Q: The target is the cytochrome c oxidase copper chaperone from Saccharomycetales: MTETDKKQEQENHAECEDKPKPCCVCKPEKEERDTCILFNGQDSEKCKEFIEKYKECMKGYGFEVPSAN

The starting design is a 94-residue minibinder: SAAEAFLRAIRRLRAQGLSDEQIARRLVRRLKRRAPRAYRRLLENYDEEEIESSLRVIVRAQRRGGVSPANVRQVVSLRFPDVPAEVILEALAQ

Folding the sequences together gives this model.
Amino acid sequence: MTETDKKQEQENHAECEDKPKPCCVCKPEKEERDTCILFNGQDSEKCKEFIEKYKECMKGYGFEVPSAN
Amino acid sequence: SAAEAFLRAIRRLRAQGLSDEQIARRLVRRLKRRAPRAYRRLLENYDEEEIESSLRVIVRAQRRGGVSPANVRQVVSLRFPDVPAEVILEALAQ
Repeated sequence: MTETDKKQEQENHAECEDKPKPCCVCKPEKEERDTCILFNGQDSEKCKEFIEKYKECMKGYGFEVPSAN
Repeated sequence: SAAEAFLRAIRRLRAQGLSDEQIARRLVRRLKRRAPRAYRRLLENYDEEEIESSLRVIVRAQRRGGVSPANVRQVVSLRFPDVPAEVILEALAQ
């Protein structure tokens, strides 16, 4: 351990409050997606539109949603 | 499976007269008690209300019937990707 460990200065940057957190946006769309998956399964044709609607909502806030596989 | 046991646990709580909200709160307490390290990991990315809300979606769907254990596992994995779904489901099952 060196003395520089005590000088951890400002190399951060965390100003994520410019936009809401991923857990906090698109909640209705997330609930619709998950409800569809609960009844039909993730790969069901019925759920494709809900998965895409959630992805589009998140994209509007600048978040990327992993592929649903 | 743990997902089957979890769905049975929801049914038992409902048979006791608990509302969907009360069941979800009880499930958060089970997760915190039975998998405290996993619960702390979830709190790094979610607040307790979001965790409870995620469980409440499953509870509401279970009331309607037709929810399969495999589909529950899929939703748990999608909502909580940082913790293995089995760890969460086992804690919630009993």

A: All structures and binding effects here are computed predictions that await experimental confirmation.

Q: The first trial is N71F. The binder's N71, in helix 5, touches the target's I37 and L38 and hydrogen-bonds to their backbone. The change would impair predicted recognition. True?

A: True, and severely, so the parent sequence stays. No reliable pose emerges, perhaps because phenylalanine's side chain offers the target's backbone no hydrogen bond.

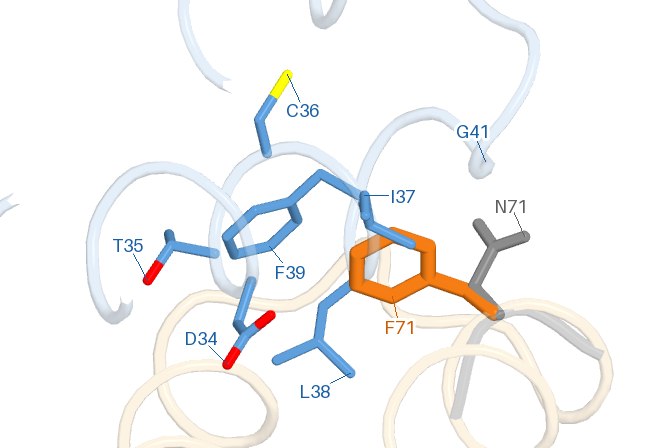
N71F laid onto the earlier pose near target I37, L38 and F39, with the old side chain gray, the new one orange and target residues blue. The close-ups each come from a single predicted structure, whose polar contacts are dashed; some don't hold up in repeat predictions, and the text doesn't count them.

Q: Could Q74S, L78M and R79Y together boost binding? In helix 5, Q74 and L78 touch target Q42, Q74 bonds to its backbone, and R79 forms a salt bridge with target D34 near K30 and R33.

A: No, predicted binding falls. S74 only grazes target Q42, M78 meets I37, and Y79 hydrogen-bonds to D34. Losing the backbone bond and salt bridge may outweigh relief from the nearby positive charges.

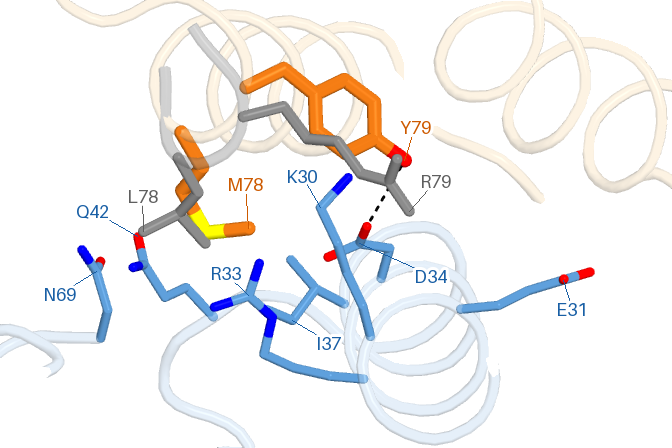
R79Y and L78M with target K30, D34, I37 and Q42.

Q: Could N71Y, replacing the asparagine bonded to target I37 and L38, weaken the interaction?

A: Unlikely; modelled binding stays similar, and the parent sequence is retained. Y71 lies along target L38 through G41 and bonds to the backbone of N40. Its hydroxyl, which phenylalanine lacks, probably supplies a substitute anchor.

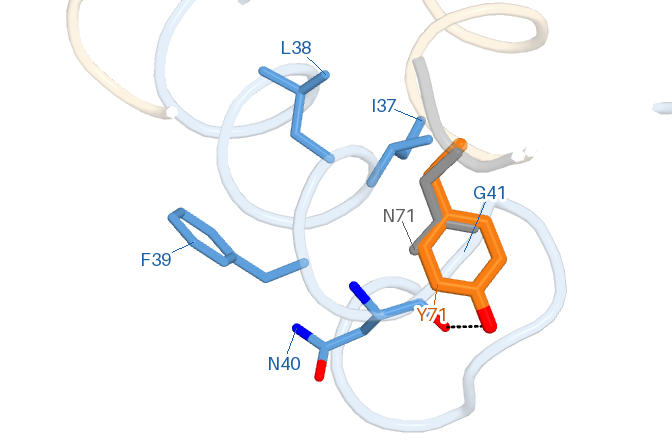
N71Y with target I37 through G41.

Q: Estimate whether A61F, G66W and Q74M improve, impair or maintain binding. A61 in helix 4 rests against target L38 and F39, loop residue G66 skims them, and Q74 holds target Q42.

A: They are predicted to impair it. F61 adds target T35, W66 finds no steady partner, and M74 touches I37 and Q42 without the backbone bond. The binder's V67 loses both its contacts, suggesting that added bulk displaces the loop.

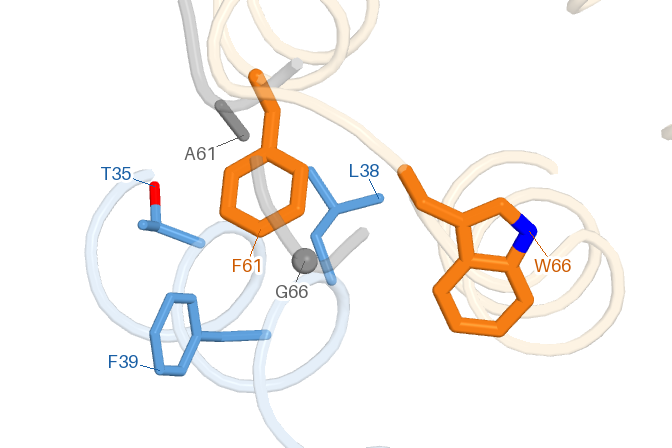
A61F and G66W with target T35, L38 and F39.

Q: The binder's V67 covers target L38 and F39, N71 bonds to the target's backbone, and R79 pairs with its D34. V67I, N71D and R79I would impair predicted recognition. True?

A: True, by a wide margin, with no dependable pose. Removing two polar anchors is a plausible cause, though no single change can be blamed.

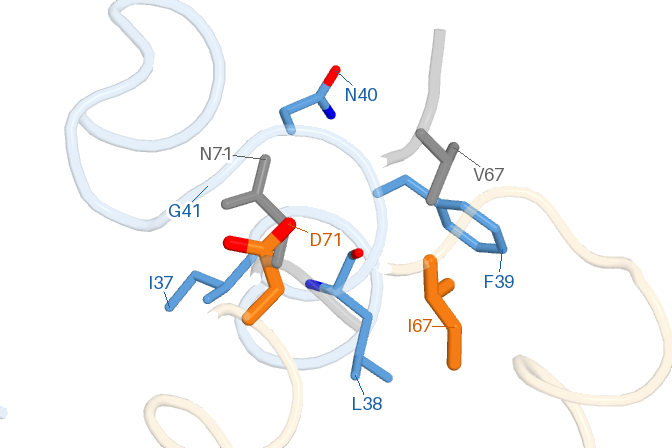
N71D and V67I with target I37 through G41.

Q: Could L78W boost binding? The leucine leans on target Q42.

A: No, it is expected to reduce binding. W78 reaches target R33, I37, I51 and N69, but the binder's Q74 loses its backbone bond to Q42. The broader contact may not repay that loss.

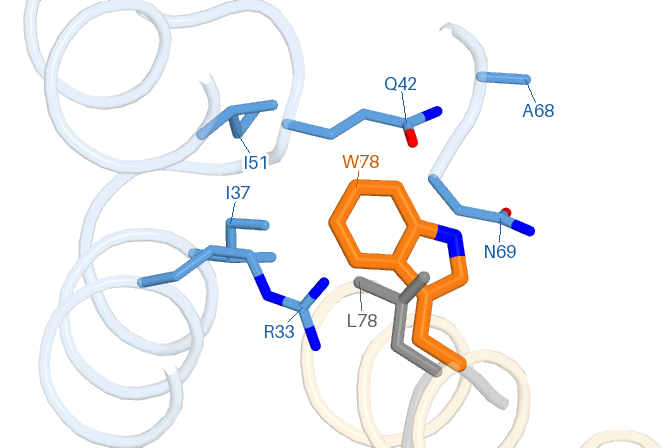
L78W with target R33, I37, I51 and N69.

Q: Could N45F, V75E and R79D weaken the interaction? N45 in helix 3 brushes target C23, V75 in helix 5 sits against target D34, I37 and L38, and R79 pairs with D34.

A: Yes, predicted binding weakens greatly, and no trustworthy pose remains. Two new carboxylates probably repel target D34, with one also replacing a hydrophobic contact.

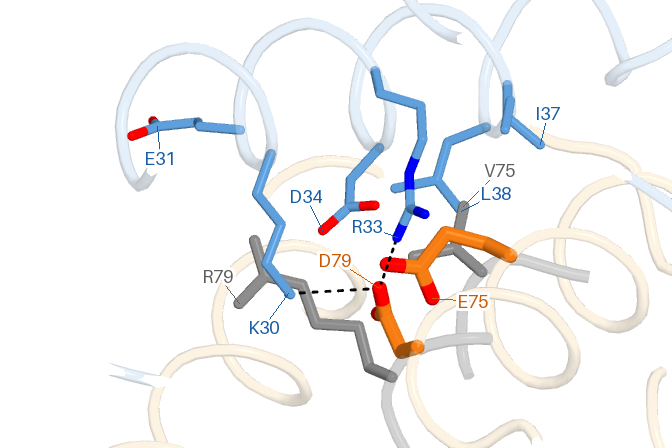
R79D and V75E with target K30, D34, I37 and L38.

Q: Does L78E, at the leucine beside target Q42, improve, impair or maintain binding?

A: It impairs computed binding. E78 and the binder's Q74 both hydrogen-bond to target Q42, but Q74 releases its backbone, as with L78W, which may explain both results. The salt bridge from binder R60 to target E31 also disappears.

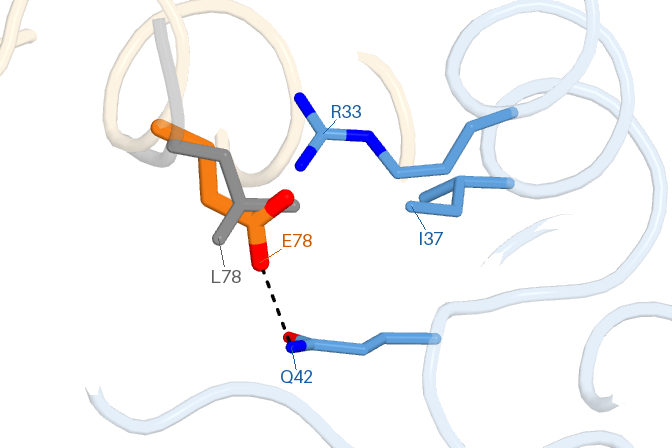
L78E with target R33, I37 and Q42.

Q: The binder's loop residue Y46 rests on target C23, while its neighbor D47 and helix 2's R34 have no steady contact. R34L, Y46N and D47T would impair predicted recognition. True?

A: Not true; predicted recognition improves, and this becomes the parent sequence. N46 and T47 only graze target C23, and binder E50 switches its salt bridge from target K30 to K27. The loop may settle more comfortably, but the individual effects are unresolved.

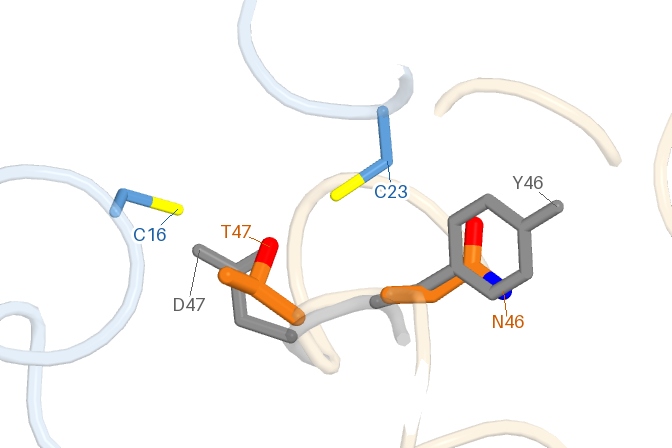
Y46N and D47T near target C16 and C23, with the old binder laid onto the new pose.

Q: Could Q62H boost binding? Q62, in helix 4, has no lasting contact with the target.

A: Yes, modelled binding rises, and H62 joins the parent sequence. It has no steady target contact either. Binder E50 regains its bridge to target K30, so any benefit is probably indirect.

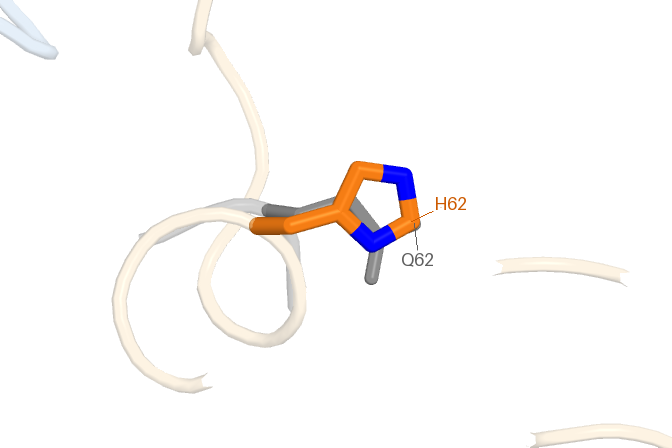
Q62H, with no target residue close enough to draw.

Q: Could E86V weaken the interaction? E86, in helix 6, has no regular partner on the target.

A: Unlikely; predicted binding stays similar, and the change is not kept. V86 also makes no steady contact, which probably explains the indifference.

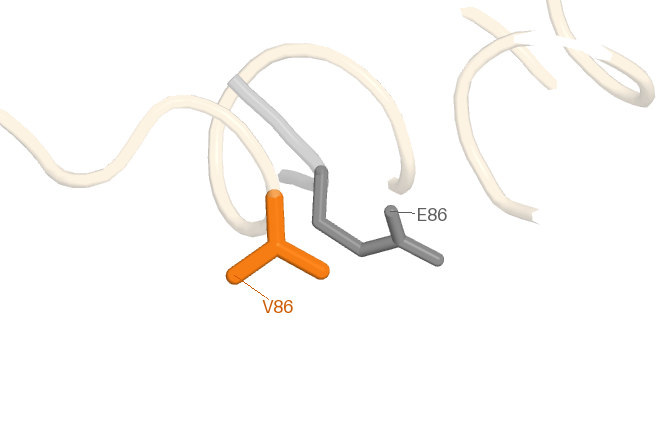
E86V, with no target residue close enough to draw.

Q: Estimate the effect of E50A, V57I and R64E in helix 4. E50 touches target C23 and pairs with K30, V57 meets target E31, and R64 lies against target F39.

A: They are expected to impair binding. I57 and E64 keep those partners, and binder R60 gains a bridge to E31, but A50 loses its bridge and scarcely reaches C23. That loss is a plausible cause, though the charge reversal at 64 could contribute.

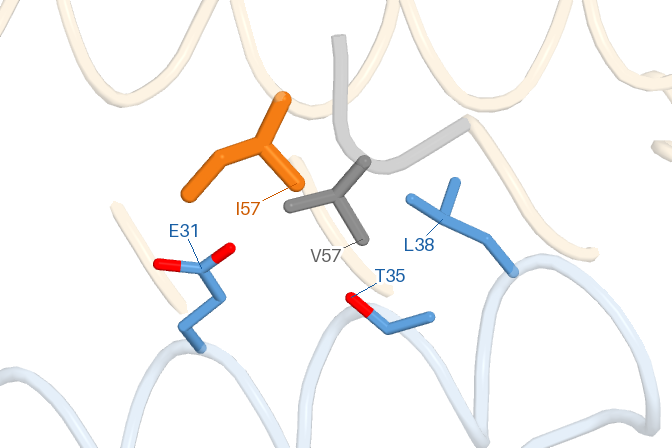
V57I with target E31, T35 and L38.

Q: The binder's R64 touches target F39, V75 contacts target D34, I37 and L38, and R79 bridges to D34. R64L, V75H and R79D would impair predicted recognition. True?

A: True, and heavily, leaving no reliable pose. Histidine may fit poorly in the valine's space, while aspartate would face the like-charged target D34.

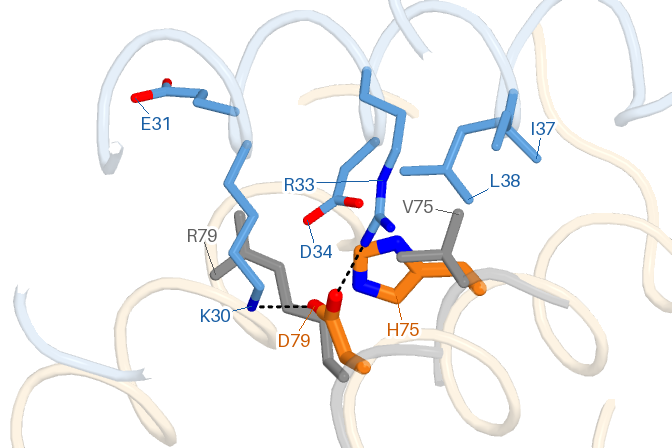
R79D and V75H with target K30, D34, I37 and L38.

Q: Could V67M, Q74T and V75W boost binding? Both valines contact target L38, and Q74 bonds to the backbone of target Q42.

A: No, predicted binding drops sharply, and the binder cannot be placed with confidence. Tryptophan is probably too large at 75, and threonine may be too short to reach Q42.

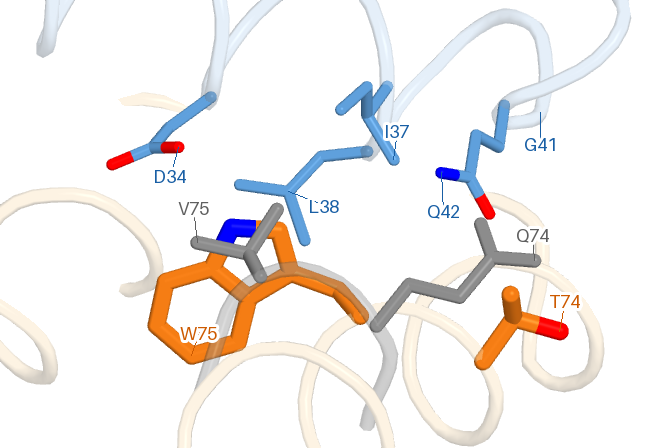
V75W and Q74T with target D34, I37, L38 and Q42.

Q: Could R64I, N71T and R79H weaken the interaction? The old residues engage the target's F39, the backbone of I37 and L38, and D34, respectively.

A: Yes, the modelled interaction is far weaker, without a dependable pose. The likely cost is disturbing the backbone bonds and salt bridge together, since threonine has less reach and histidine is mostly uncharged.

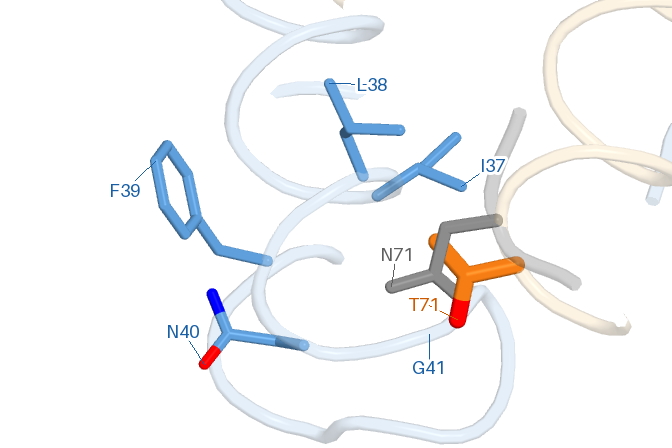
N71T with target I37 through G41.

Q: Do G66P, V67I and A70R improve, impair or maintain binding? G66 skims target L38 and F39, V67 rests on both, and A70 in helix 5 has no steady contact.

A: They improve predicted binding and enter the parent sequence. I67 covers the same pair, P66 brushes F39, and R70 just reaches target D43. Proline may stiffen the loop, isoleucine may fill the space better, and arginine may add some attraction.

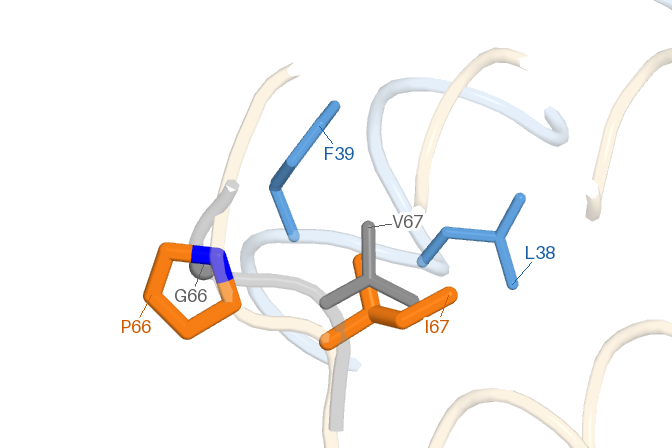
V67I and G66P with target L38 and F39.

Q: The binder's N46 grazes target C23, T47 skims target C16, C23 and C24, and I67 covers target L38 and F39. N46Y, T47D and I67V would impair predicted recognition. True?

A: True, predicted recognition declines, so the parent sequence stands. Y46 rests on C23 again and V67 keeps both partners, but D47 has no steady contact and binder V72 loses target L38. At least one of the replaced residues apparently helps, though which is unclear.

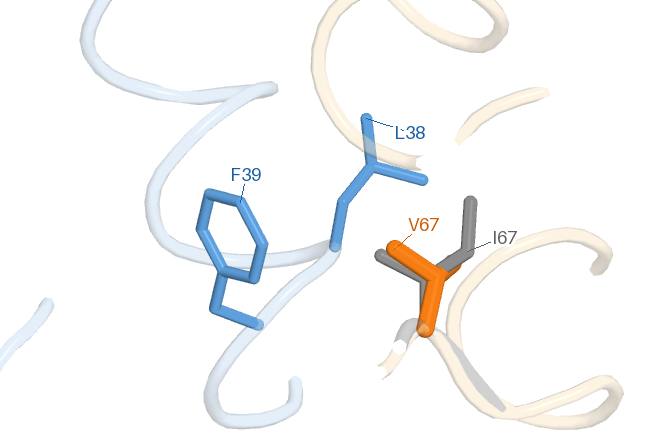
I67V with target L38 and F39.

Q: Which design is best overall?

A: The one carrying R34L, Y46N, D47T, Q62H, G66P, V67I and A70R, which has a confidently modelled interface and is predicted to bind far better than the start: SAAEAFLRAIRRLRAQGLSDEQIARRLVRRLKRLAPRAYRRLLENNTEEEIESSLRVIVRAHRRGPISPRNVRQVVSLRFPDVPAEVILEALAQ

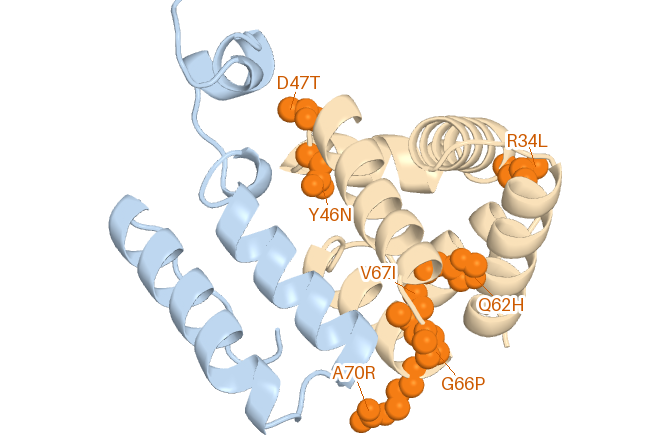
The whole final complex, with the target pale blue, the binder pale orange and side chains that differ from the start as orange spheres.

Q: What does this target want from a binder?

A: The predictions favor compact hydrophobic side chains around the target's I37, L38 and F39, supplied by the binder's I58, A61, I67, V72 and V75. They also favor hydrogen bonds to the target's backbone from Q74 and from N71, where tyrosine is tolerated. Salt bridges complete the site, from binder R79 to target D34 and from binder E50 to target K27 and K30.

They disfavor phenylalanine at binder position 71 and tryptophan or glutamate at 78. Bulk or charge at 75 and replacement of R79 also look costly, though that evidence comes only from combined changes. The predicted gains come from keeping these anchors while adjusting the loops and positions outside the main contact.